The target was antitoxin HigA-1 from Corynebacterium, possibly one domain of it. The starting binder was a 67-residue minibinder of three helices. No binding effect described here was measured: structures and outcomes alike were computed.

Target sequence: MSNSLTTTDTNNHADTEITPAPHPGEILALEFLEPMNLTQYRLAQDIGVAESQISKLIHGKISLTAPLAVRLAAYFGNSAEFWSGIQQSYDLFHARLTIDVSNIPTRKIA

Starting binder sequence: VDYKDLSPEEFARRRARLREVISQQPDPEGILKFIDEAWEAKEEIYAEPGVSEAEAERRMDEWWRSR

Predicted starting complex, target first:
Amino acid sequence: MSNSLTTTDTNNHADTEITPAPHPGEILALEFLEPMNLTQYRLAQDIGVAESQISKLIHGKISLTAPLAVRLAAYFGNSAEFWSGIQQSYDLFHARLTIDVSNIPTRKIA
Amino acid sequence: VDYKDLSPEEFARRRARLREVISQQPDPEGILKFIDEAWEAKEEIYAEPGVSEAEAERRMDEWWRSR
């Protein structure tokens, strides 16, 4: 069993260097909402989205979309690229685990 | 994952991992400082004996507004 949040155990013997990319909902919940004592309801109201959307994001059931990244950035005073970057890292981590590229040839363009 | 169910060691490890990810994003220093200050404020407010949840929430909101 892996110590990762969402991946299978690939890193508990010789490959501990594999570090799962966290879902952005976990960062929102643990590093923003929890320390600020901010409820999902209050956040959803303040940024103008359904509370269910915030709940699904925090539980990793939906992706953090660009529109939502813009709203969160405006609210917390950071950049949309902060939020979208976290989502991109999560997506790429999981795509690399599931996509078999061994038969895809490389064609250099330059 | 429900973070309230984590052992103190698991929680610290999880937070360290998340902070590493945050540090890799654009302009991380201001947000990391703000997060640390928010955790410190919360710990101070909730350490006072007899503080109700409603009063703690009011004080956190006041802290946030004063920034």

In the starting model, helix 1 of the binder lay against a largely helical surface of the target. Its Leu18, Val21 and Ile22 met target residues Pro22, Ile27, Leu30 and Phe82, while its Arg14 and Arg15 formed salt bridges with the target's Glu26 and Glu31. From helix 2, Ile31 and Ile35 reached the target's Phe32, Ala38 and Trp39 covered its Pro35, and Lys42 paired with its Glu34. From helix 3, Met60 and Trp64 contacted the target's Met36, Asn37, Leu38 and Tyr75, and Asp61 paired with its Arg42. Each variant below was built from the parent, the best design at that point, and replaced it only if predicted to bind better.

The first substitution was Q25N, in the loop after helix 1. Under Q25N, predicted affinity for the target went down sharply. Gln25 had packed against the target's Phe82, Gly85 and Ile86; Asn25 kept only Phe82. The shorter side chain probably reached less of the target in this parent, which was retained.

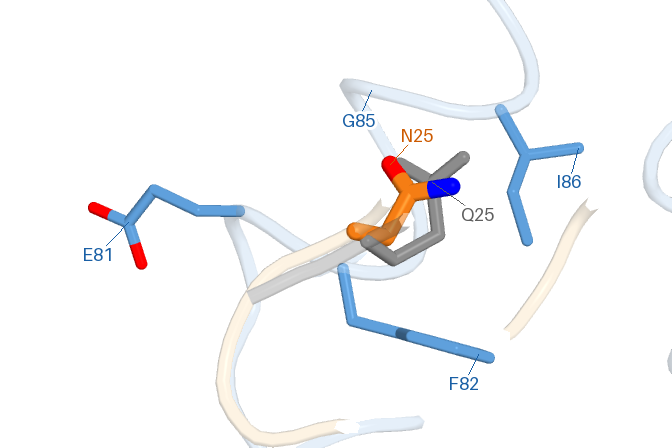
Close-up of Q25N with target residues Glu81, Phe82, Gly85 and Ile86; the old side chain is gray, the new one orange and the target's residues blue. Throughout, dashed lines are the polar contacts of just the one model drawn; the text follows the consensus of the predictions, so the two can differ.

The next variant paired P26E, in the same loop, with F34I in helix 2. The binder bearing P26E/F34I was predicted to engage the target less tightly than the parent did. Pro26 had rested on the target's Glu81, and Glu26 made no lasting contact. Phe34 had packed on the target's Met36, which Ile34 only grazed. Loss of the larger aromatic surface may have contributed, but the two effects could not be separated. The parent stayed in place.

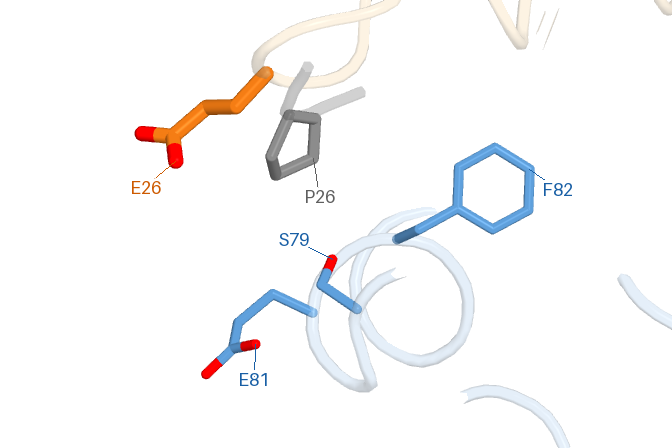
Close-up of P26E beside target residues Ser79, Glu81 and Phe82.

In helix 3, D61H was tested alone. The computed affinity call for D61H was flat, at about the parent's level. Asp61 had formed a salt bridge with the target's Arg42, whereas His61 made only slight contact with it. The lost charge pair was apparently worth little overall, perhaps because it was exposed to water. The substitution was not carried forward.

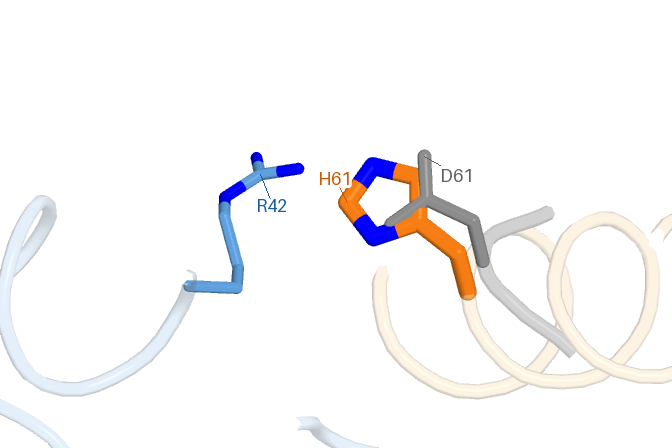
Close-up of D61H and target residue Arg42.

P26Y and I35R were then combined, one in the loop and one in helix 2. The predicted binding of the P26Y/I35R variant fell far below the parent's. Pro26 had touched the target's Glu81, and Ile35 had packed on its Glu31 and Phe32. The model did not place the variant reliably, so no new contacts could be read. Putting a charged arginine where isoleucine had met Phe32 may have been costly, though the contribution of Tyr26 remained unknown. The parent was kept.

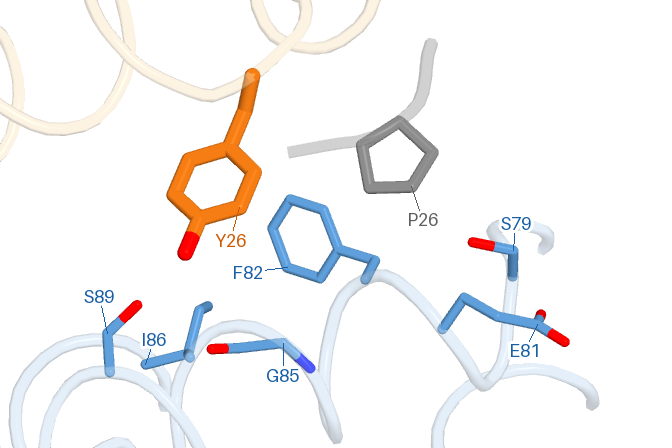
Close-up of P26Y, laid onto the earlier design's pose, with target residues Ser79, Glu81, Phe82, Gly85, Ile86 and Ser89.

R15K in helix 1 was joined with A38Y in helix 2. R15K/A38Y was predicted to be a much worse binder. Arg15 had formed a salt bridge with the target's Glu31, and Ala38 had packed closely on its Pro35. Again the variant had no trustworthy placement. Lysine preserved the positive charge, so the bulk of Tyr38 was the likelier problem, but the pair did not prove it. Neither change was adopted.

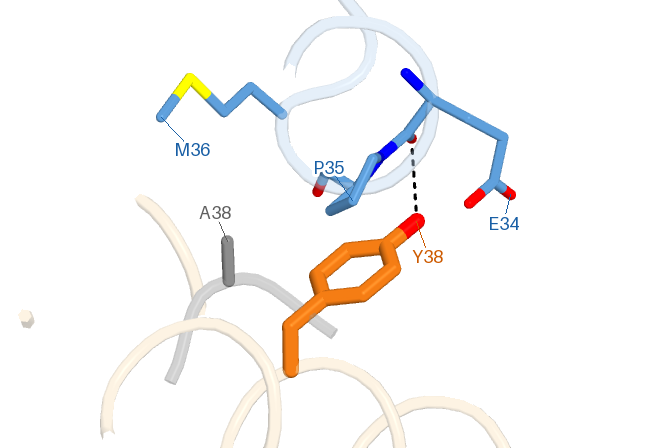
Close-up of A38Y near target residues Glu34, Pro35 and Met36.

R15V was next combined with P26E. The modelled effect of R15V/P26E on target engagement was a reduction relative to the parent. Val15 lost the salt bridge to the target's Glu31 and only skimmed Leu30 and Glu31, while Glu26 sat near the target's Glu81, a like charge. Tyr3 gained contact with the target's Ala29 and Phe11 with its Glu34, but Ile35 lost Phe32. Less favorable charge pairing is a plausible reason, with the shares of the two substitutions unresolved. The parent did not change.

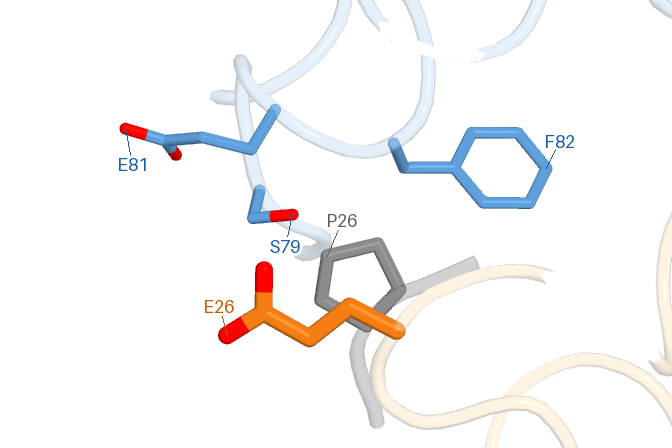
Close-up of P26E, from the variant that also carried R15V, with target residues Ser79, Glu81 and Phe82.

R17K was a single change in helix 1. Under R17K, predicted affinity for the target held steady. Arg17 had packed on the target's Thr19 and hydrogen-bonded to the backbone of its Pro20; Lys17 touched both only lightly. Positive charge was conserved, and the lost contacts, at the edge of the interface, seemed to matter little. Arg17 was retained.

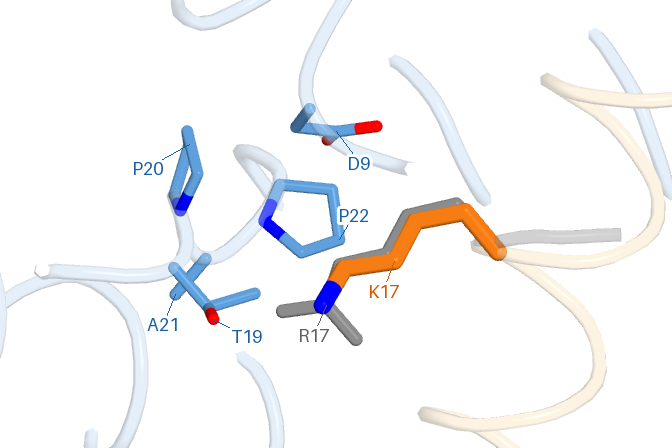
Close-up of R17K around target residues Asp9, Thr19, Pro20, Ala21 and Pro22.

P28G lay in helix 2, at a position without steady target contact. The binder bearing P28G was predicted to engage the target more tightly than the parent did. Gly28 made no steady contact either. Elsewhere, Ile31 gained packing on the target's Asn78, while Ile35 lost Phe32. These small shifts did not clearly explain the gain; glycine's greater backbone freedom may have helped helix 2 settle. P28G was carried forward into the new parent.

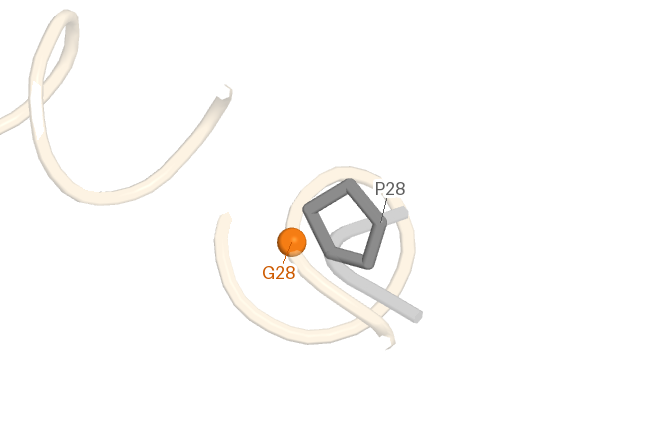
Close-up of P28G, where no target residue is close enough to be drawn.

I31G and A38S, both in helix 2, were tried together. The computed affinity call for I31G/A38S was down. Ile31 had packed on the target's Asn78 and Phe82, and Gly31 lost both. Ser38 still packed on the target's Pro35. Gln25 gained Gly85 and Ile35 regained Phe32, but Phe11, Met60 and Trp64 lost contacts with Leu30, Asn37 and Leu38. Removal of the apolar side chain at 31 was the likelier cause, though not an isolated one. The P28G parent remained.

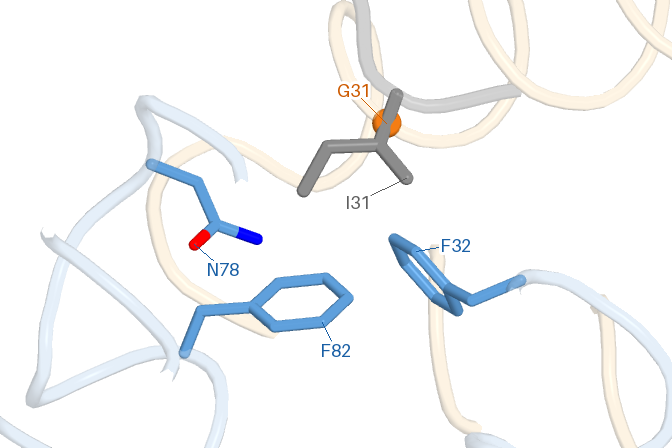
Close-up of I31G with target residues Phe32, Asn78 and Phe82.

Two neighbors in helix 2 were changed in F34L/I35L. The predicted binding of the F34L/I35L variant fell below the parent's. Leu34 lost the target's Met36, whereas Leu35 kept Glu31 and added Phe32. Pro26 gained Phe82, but Trp64 lost both Leu38 and Tyr75. The smaller, non-aromatic residue at 34 may again have covered Met36 poorly, although the pair left this unproven. The parent was unchanged.

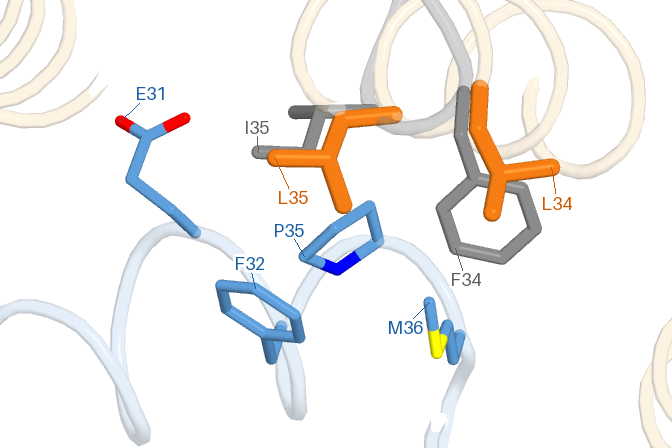
Close-up of I35L and F34L with target residues Glu31, Phe32, Pro35 and Met36.

Y3F removed a single hydroxyl near the binder's N-terminus. Y3F was predicted to bring no change in binding. Tyr3 had packed on the target's Glu26, Ala29 and Leu30; Phe3 kept Ala29 and Leu30. The retained aromatic ring probably preserved most of what this position supplied. Tyr3 stayed in the parent.

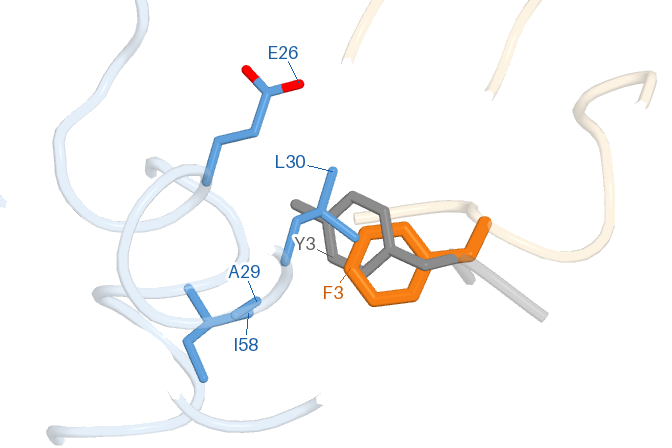
Close-up of Y3F with target residues Glu26, Ala29, Leu30 and Ile58.

F11L, in helix 1, was joined with a second test of Q25N, now in the P28G parent. The modelled effect of F11L/Q25N on target engagement was an improvement over the parent. Leu11 still packed on the target's Leu30, and Asn25 kept Phe82 but lost Ile86. Tyr3 gained a hydrogen bond to the backbone of the target's Ile58. Against this, Arg14 lost its packing on Glu26, Arg15 its salt bridge with Glu31, and Pro26 its contact with Glu81. The contacts alone did not account for the gain, and F11L was never tested by itself. Both substitutions were carried forward.

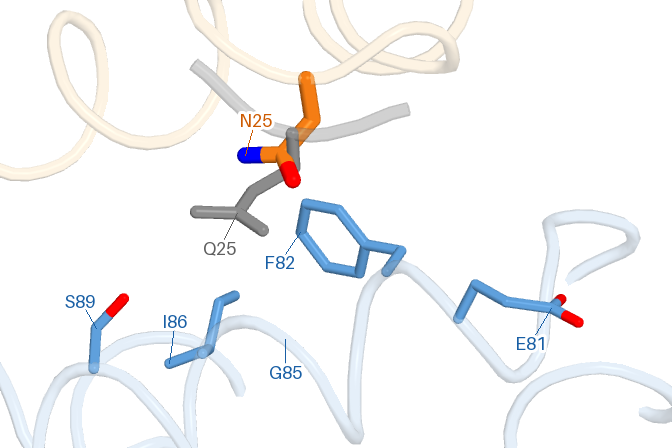
Close-up of Q25N, from the variant that also carried F11L, with target residues Glu81, Phe82, Gly85, Ile86 and Ser89.

R15E reversed the charge at position 15. Under R15E, predicted affinity for the target went down. Arg15 had packed on the target's Glu31; Glu15 instead placed a like charge beside it, and Tyr3 lost its hydrogen bond to the backbone of Ile58. Repulsion between the acidic groups is the simplest explanation. Arg15 was kept.

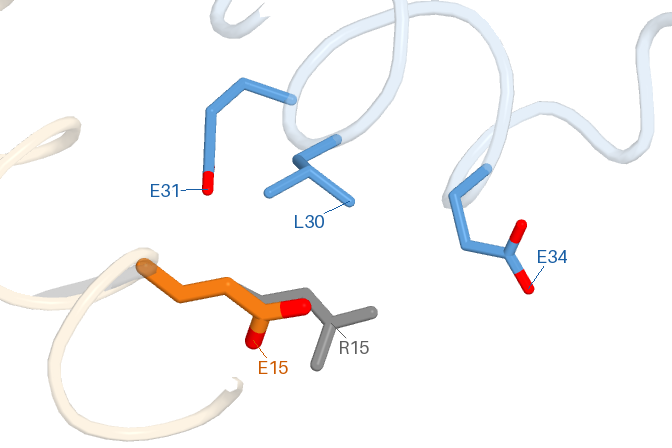
Close-up of R15E near target residues Leu30, Glu31 and Glu34.

A38P was placed within helix 2. The binder bearing A38P was predicted to engage the target far less tightly than the parent did. Ala38 had packed on the target's Pro35, but the variant could not be positioned with confidence. Proline within a helix commonly disturbs it, which may have upset the neighboring contacts too. Ala38 remained.

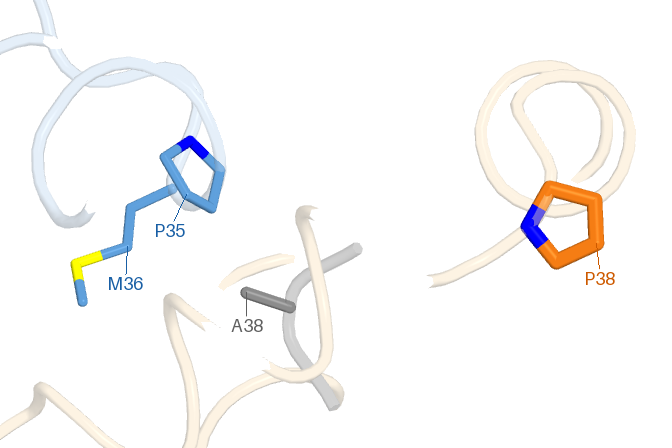
Close-up of A38P, laid onto the earlier design's pose, with target residues Pro35 and Met36.

I35V shortened an apolar side chain in helix 2. The computed affinity call for I35V was flat. Ile35 had packed on the target's Glu31 and Pro35; Val35 kept only Pro35. The two residues are similar in shape and polarity, which may be why the smaller one sufficed. The parent kept Ile35.

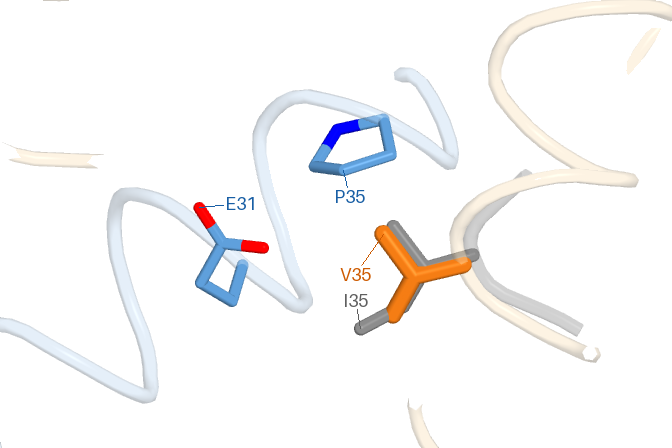
Close-up of I35V with target residues Glu31 and Pro35.

R17Q in helix 1 was combined with W39I in helix 2. The predicted binding of the R17Q/W39I variant fell below the parent's. Gln17 barely met the target's Thr19, and Ile39 kept Pro35 but lost Glu34. Arg15 gained salt bridges with Glu31 and Glu34, evidently without full compensation. The loss of tryptophan's broad surface may have weighed most, but the pair did not establish this. Neither substitution was retained.

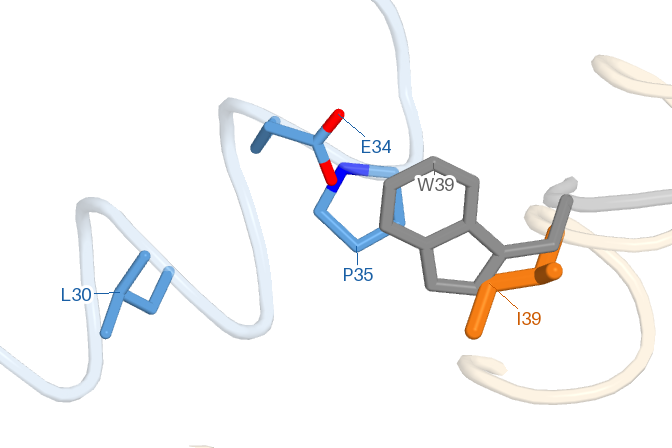
Close-up of W39I with target residues Leu30, Glu34 and Pro35.

L18I exchanged one apolar isomer for another in helix 1. L18I was predicted to bring no change in binding. Ile18 lost the target's Pro22 but kept Glu26, Ile27, Leu30 and Glu31. Arg15 gained Leu30 and a salt bridge with Glu31, Arg19 also paired with Glu31, and Ile22 lost its packing there. Equal size and polarity probably explain the tolerance. Leu18 stayed.

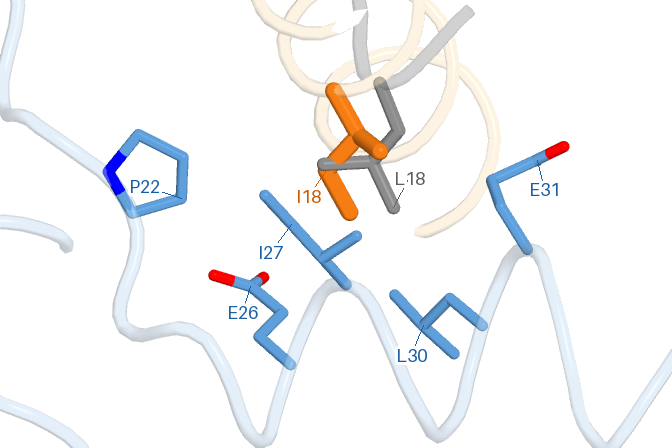
Close-up of L18I with target residues Pro22, Glu26, Ile27, Leu30 and Glu31.

The overall best design was therefore the parent carrying F11L/Q25N/P28G, predicted to bind far better than the starting binder.

Final binder sequence: VDYKDLSPEELARRRARLREVISQNPDGEGILKFIDEAWEAKEEIYAEPGVSEAEAERRMDEWWRSR

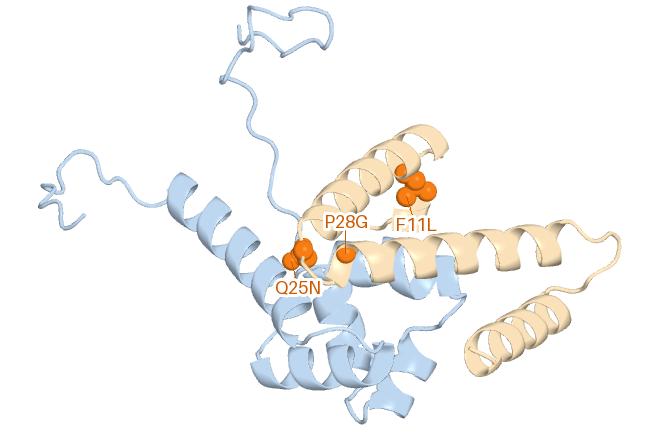
The whole final complex, with the target pale blue, the binder pale orange and the side chains that differ from the start shown as orange spheres.

Taken together, the predictions favored a binder that covers the target's apolar patches and answers its acidic residues with positive charge. In helix 1, position 18 wanted an apolar side chain of leucine's size, and leucine or isoleucine served. Position 15 favored arginine beside the target's Glu31: glutamate alone was harmful, and valine also fared worse, though only alongside P26E. Position 3 needed an aromatic ring more than a hydroxyl.

In helix 2, position 35 accepted isoleucine or valine, while arginine there appeared only in a failing pair. Position 38 favored small alanine; proline was strongly disfavored, and tyrosine was suspect. Paired variants also suggested, without proving, that Ile31 should stay apolar against the target's Phe82, that Phe34 should stay aromatic over Met36, and that Trp39 should stay broad over Glu34 and Pro35. Lys42, opposite Glu34, and helix 3 residues Met60 and Trp64 were never varied, so their importance rests on modelled contacts alone.

At the edges, Arg17 could become lysine and Asp61 histidine with little predicted cost. Glycine at 28 helped without touching the target, a reminder that a binder's own backbone can matter. Asn25 was harmful in the starting binder yet part of an improved one later, so its value seemed to depend on context. The predictions advised against negative charge near Glu31, and gave reason for caution with it near Glu81, against proline within helix 2, and against trimming the large apolar residues that cover the target.